Side-chain swaps in a minibinder against a BadM/Rrf2 regulator

The target is a BadM/Rrf2 family transcriptional regulator from Bacteroidota.

Target sequence: MFSKSCQYAIRAVLYLAEHGKEGQCVGVKEITEALEVPGPFLAKLLQQLSRNQLIGSTKGPHGGFCMSPKHLEAPLIMVIECIDGPEVFTSCVLGLPACNAANPCYLHHQSLAYKQGMLKILKDKTIAEVARQVPELR

The starting minibinder has 93 residues: GAEAQKIGVEILEEFVAQVENEAYEDVRLVAEAVRNDESDEILFERWNKAMAKVRKQWNALLKEKGASPEVIEATADYAENVVMDGIEDILDQ

The target site combines helical residues, including Pro40, Ala43, Lys44 and Gln47, with strand residues Ser57 and Phe65 and the Lys59 to Gly63 loop. Every judgment of binding here comes from evaluating predicted structures, so structures and outcomes alike are computed rather than measured.

1. The p.Asp89Ala swap removes a helix 3 carboxylate that forms a salt bridge with target Lys59. Put simply, the binder is predicted to stick less tightly, and the starting design remains the parent sequence, the best so far. The variant has no reliable pose, so blaming the lost charge pair is only a guess.

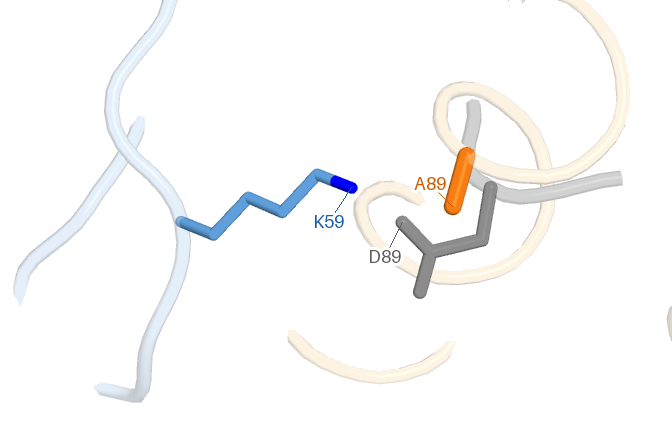
The p.Asp89Ala variant is laid onto the parent's pose by target Lys59, with the old side chain gray, the new one orange and the target residue blue. Only one of the repeated predictions is pictured each time, with dashes for its possible hydrogen bonds; the text goes by what most predictions agree on, which may be fewer bonds.

2. In helix 1, p.Val9Asp puts an acid in place of a valine resting against target His62. Assuming the binder acquires this swap, the complex is expected to be less stable, so the parent sequence stands. No dependable pose emerges; a charge may be awkward where this parent makes a nonpolar contact.

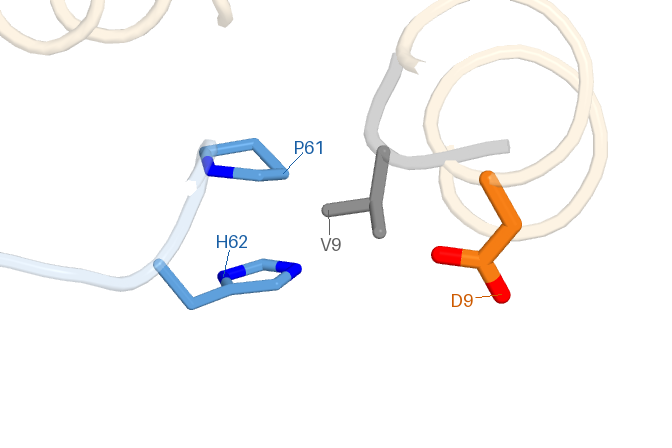
The p.Val9Asp variant is laid onto the parent's pose by target Pro61 and His62.

3. The p.Val34Ile swap enlarges a helix 1 residue lying against target Lys44. If it is introduced, binding is predicted to improve, and Ile34 enters the parent sequence. It meets the same lysine, and its extra carbon probably covers that side chain's hydrocarbon stem better.

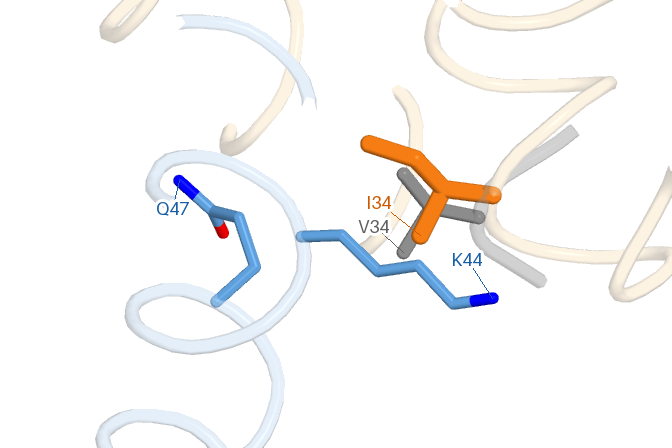
The p.Val34Ile swap appears with target Lys44 and Gln47.

4. In helix 3, p.Met84Ala cuts back a methionine nestled among target Val28, Ala43, Gln47 and Phe65. The variant is modelled as engaging the target far less strongly than the parent sequence and is set aside. Its placement is uncertain, but alanine is presumably too short to fill this largely nonpolar patch.

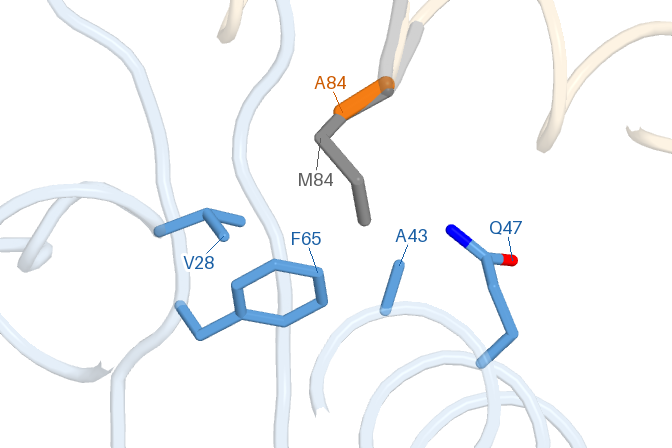
The p.Met84Ala variant is laid onto the parent's pose by target Val28, Ala43, Gln47 and Phe65.

5. The p.Trp47Met swap replaces the helix 2 indole covering target Gly39, Pro40 and Ala43. This variant is one to drop, with far worse predicted binding. It settles into no trustworthy pose. A flexible chain likely cannot match a broad, rigid ring over such small residues.

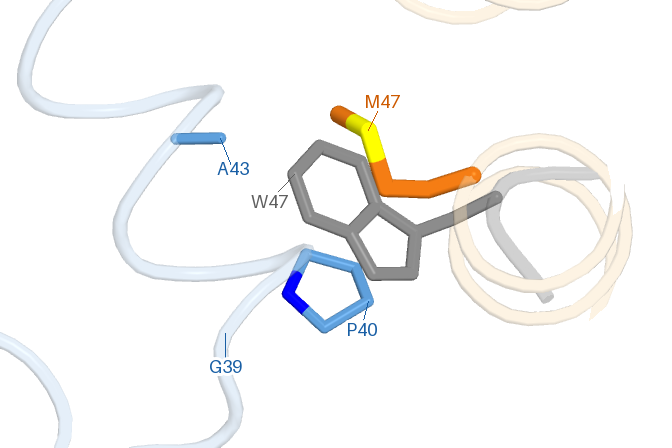
The p.Trp47Met swap appears with target Gly39, Pro40 and Ala43.

6. With p.Met84Phe, a ring replaces the methionine touching target Val28, Ala43, Gln47 and Phe65. The binder bearing it underperforms the parent sequence in predicted binding, so Met84 stays. Phe84 reaches only Val28 and Ala43. Binder Tyr78 and Ile87 also lose target His62 and Gln47 respectively, and binder Asn81 loses its hydrogen bond to the target's Pro61 backbone. The patch seems to need flexibility as well as bulk.

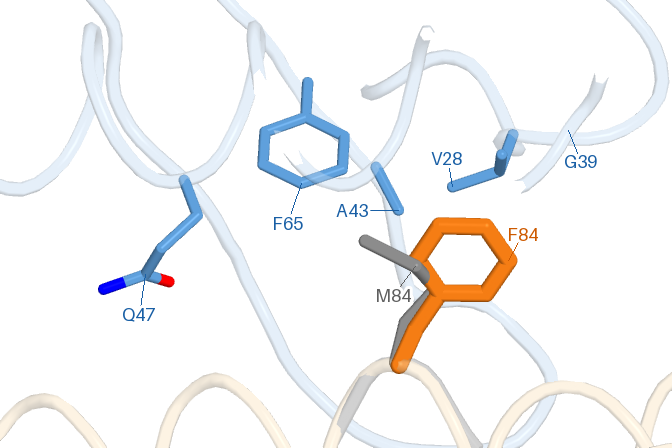
The p.Met84Phe swap appears with target Val28, Gly39, Ala43, Gln47 and Phe65.

7. In helix 2, p.Phe44Met exchanges a ring that sits on target Pro38, Pro40 and Phe41. Put simply, the computed hold on the target loosens, and Phe44 is retained. Methionine keeps those partners, while binder Asp40 gains target Phe41 and binder Ile87 loses target Gln47. The binder may shift a little, but the local contacts do not explain the decline.

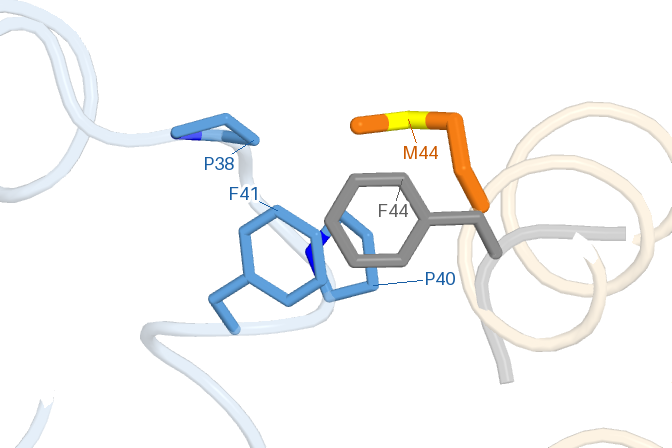
The p.Phe44Met swap appears with target Pro38, Pro40 and Phe41.

8. This step applies p.Val9Asp to the parent sequence carrying Ile34, in which Val9 has no consistent target contact. With the swap, the complex is predicted to be more stable, and Asp9 is carried forward. It has no consistent partner either, so contacts leave the gain unexplained. The contrast with step 2 suggests that a swap's effect depends on the rest of the sequence.

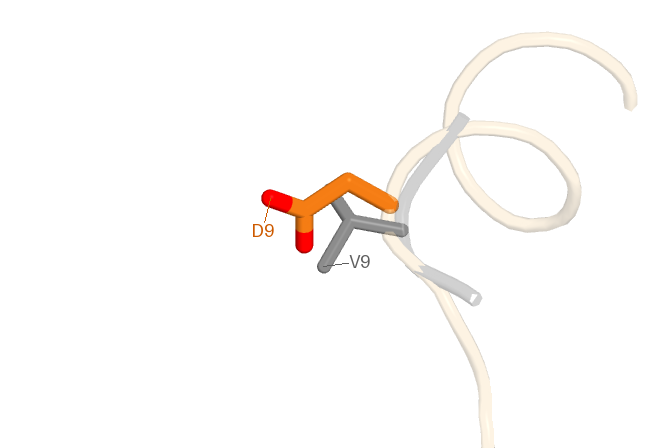
The p.Val9Asp swap appears with no target residue near enough to draw.

9. In helix 1, p.Leu12Trp places a large aromatic where leucine touches target Pro61. If it is introduced, modelled binding improves greatly, and Trp12 joins the parent sequence. The indole spans target Gly60 and Pro61, while binder Gln5 and Asp9 now meet target His62, Asp9 with a hydrogen bond. Binder Asn81 and Val82 give up packing against Pro61, and Asn81 loses its hydrogen bond to the target's Gly63 backbone. Broader coverage of the loop by helix 1 plausibly outweighs these losses.

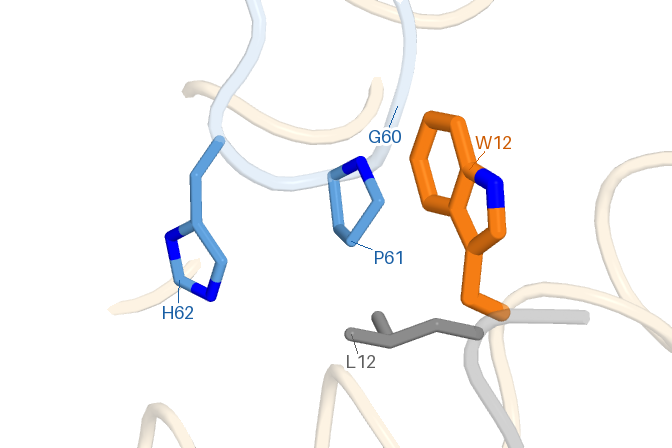
The p.Leu12Trp swap appears with target Gly60, Pro61 and His62.

10. The p.Asp37Gln swap neutralizes a binder loop residue salt-bridged to target Lys44. The variant is predicted to engage the target about as strongly as the parent sequence, which is left unchanged. Gln37 finds no lasting contact, but binder Asp40 takes up a bridge to Lys44, which may compensate.

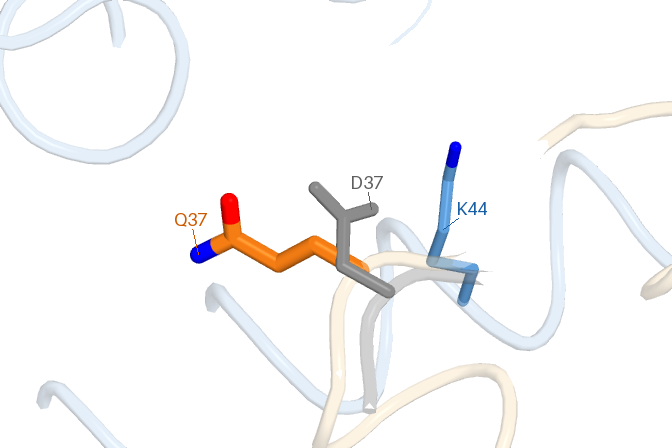
The p.Asp37Gln swap appears with target Lys44.

11. With p.Phe44Ala, helix 2 loses its ring against target Pro38, Pro40 and Phe41. The computed verdict on binding is no real gain or loss, and Phe44 stays. Alanine touches only Pro40. The ring seems dispensable in this parent sequence, though the contacts do not show why methionine fares worse in an earlier one.

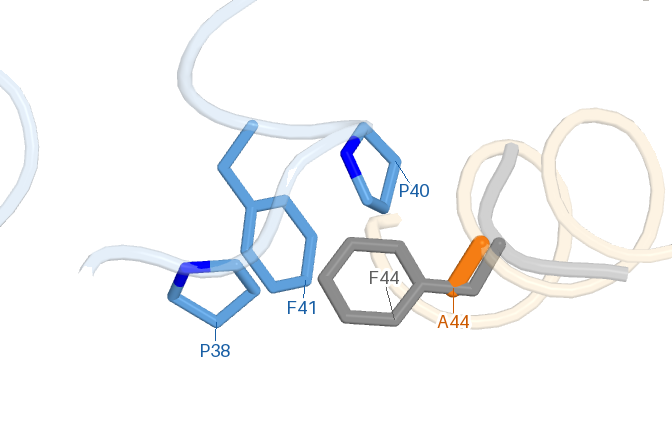
The p.Phe44Ala swap appears with target Pro38, Pro40 and Phe41.

12. The p.Trp12Gln swap substitutes a polar amide for the indole over target Gly60 and Pro61. The binder bearing it falls far below the parent sequence in predicted binding and is discarded. Gln12 retains only Pro61. Binder Glu88 stops packing against target Lys59, although the backbone of binder Met84 gains a hydrogen bond to target Gln47. Like leucine, glutamine probably lacks the wide face needed to cover the glycine too.

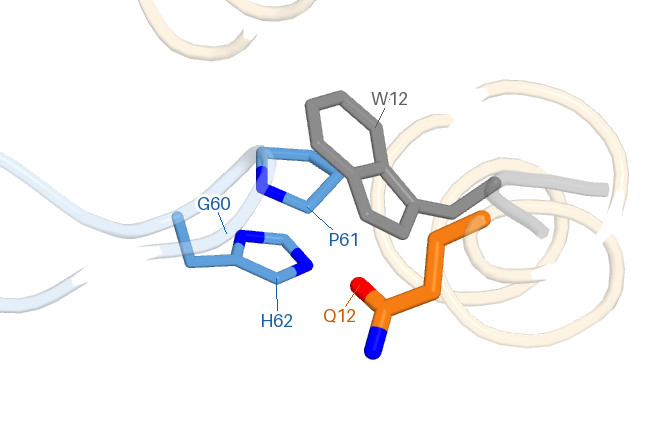
The p.Trp12Gln swap appears with target Gly60, Pro61 and His62.

13. In helix 3, p.Asp89Trp trades the acid paired with target Lys59 for a bulky ring. Put simply, the binder is expected to stick much as before, and Asp89 remains. Trp89 only grazes the lysine. The bridge thus looks optional here, and the loss in step 1 could reflect either alanine itself or the different parent sequence.

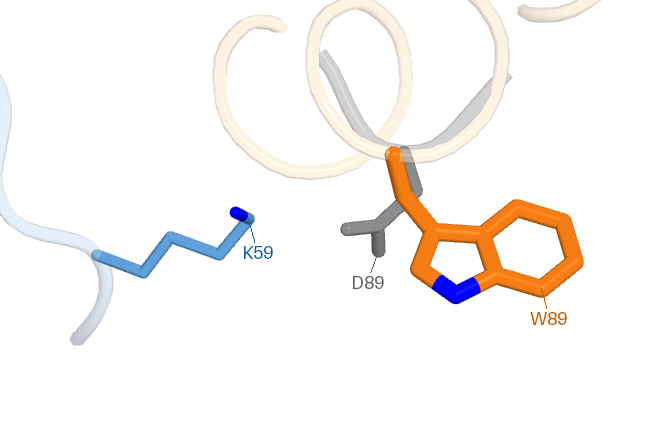
The p.Asp89Trp swap appears with target Lys59.

14. The p.Ile34Glu swap brings a negative charge to the helix 1 position leaning on target Lys44. Assuming the binder acquires it, the modelled complex is less stable, so Ile34 is kept. Glu34 lies against the lysine without forming a salt bridge. Target Gln47 loses contact with binder Leu91 and gains a hydrogen bond to the binder's Met84 backbone. Together with step 3, this suggests that nonpolar coverage matters more here than opposite charge.

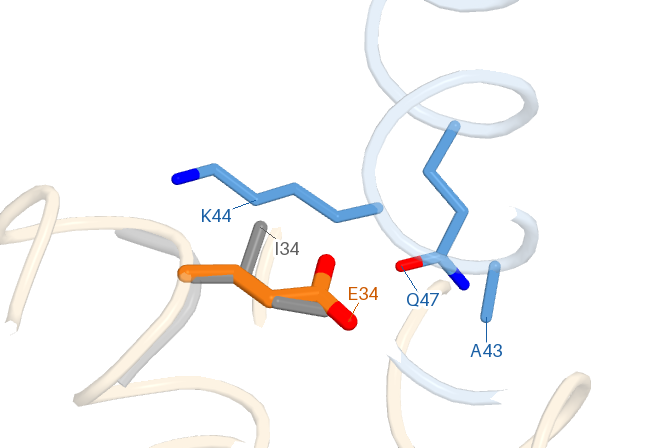
The p.Ile34Glu swap appears with target Ala43, Lys44 and Gln47.

15. The p.Glu38Asp swap shortens a binder loop acid that just brushes target Lys44. If it is introduced, predicted binding stays about the same, and the parent sequence is unchanged. Asp38 has no persistent target contact, and there is probably little to lose at so peripheral a position.

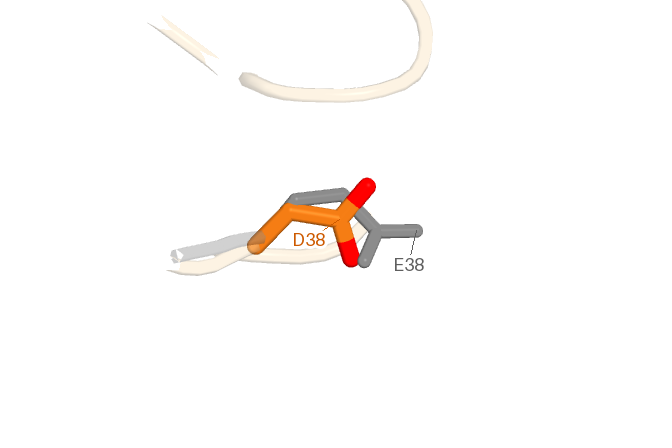
The p.Glu38Asp swap appears with no target residue near enough to draw.

16. In helix 2, p.Asp40Pro replaces an acid in marginal contact with target Phe41. The variant is computed to engage the target about as strongly as the parent sequence and is not adopted. The new proline makes no regular target contact, while binder Asp9 picks up target Pro61. Proline is likely tolerated because the first turn of a helix has little need for its backbone amide hydrogens.

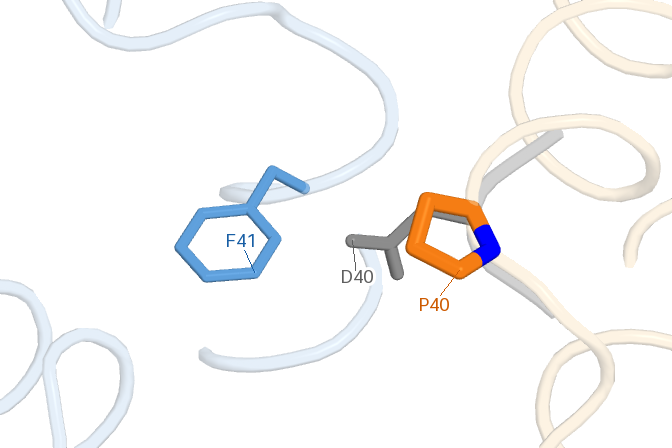
The p.Asp40Pro swap appears with target Phe41.

The best design overall is p.Val9Asp/p.Leu12Trp/p.Val34Ile, which has a confidently modelled interface and is predicted to bind far better than the start.

Final sequence: GAEAQKIGDEIWEEFVAQVENEAYEDVRLVAEAIRNDESDEILFERWNKAMAKVRKQWNALLKEKGASPEVIEATADYAENVVMDGIEDILDQ

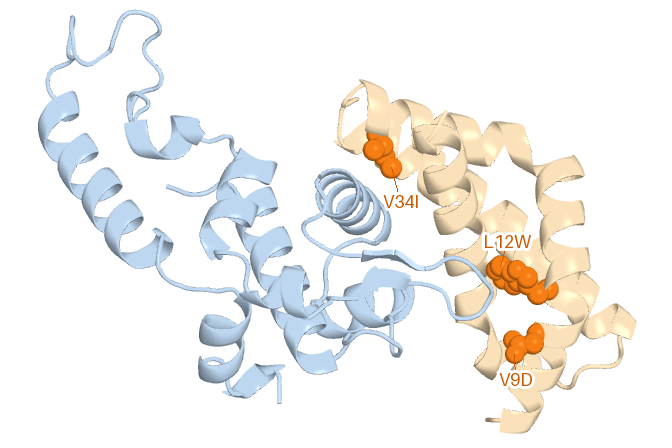
The final complex shows the target in pale blue and the binder in pale orange, with the side chains changed by p.Val9Asp/p.Leu12Trp/p.Val34Ile as orange spheres.

The predictions favor a nonpolar anchor on each binder helix: a broad ring at Trp12 over target Gly60 and Pro61, another at Trp47 over target Gly39, Pro40 and Ala43, and a long, flexible Met84 among target Val28, Ala43, Gln47 and Phe65. They also prefer binder Ile34 along target Lys44 and, once Ile34 is present, binder Asp9, which reaches target His62 in the final design.

Around these, binder Asp37, Asp89 and Asp92 pair with target Lys44, Lys59 and Arg51 respectively. In the final sequence, binder positions 37, 38, 40, 44 and 89 each tolerate the single swap tried, although Ala89 and Met44 weaken predicted binding in earlier parents. Above all, the predictions argue against replacing either tryptophan anchor with a slimmer chain or truncating Met84, and also against phenylalanine at binder position 84 and glutamate at 34.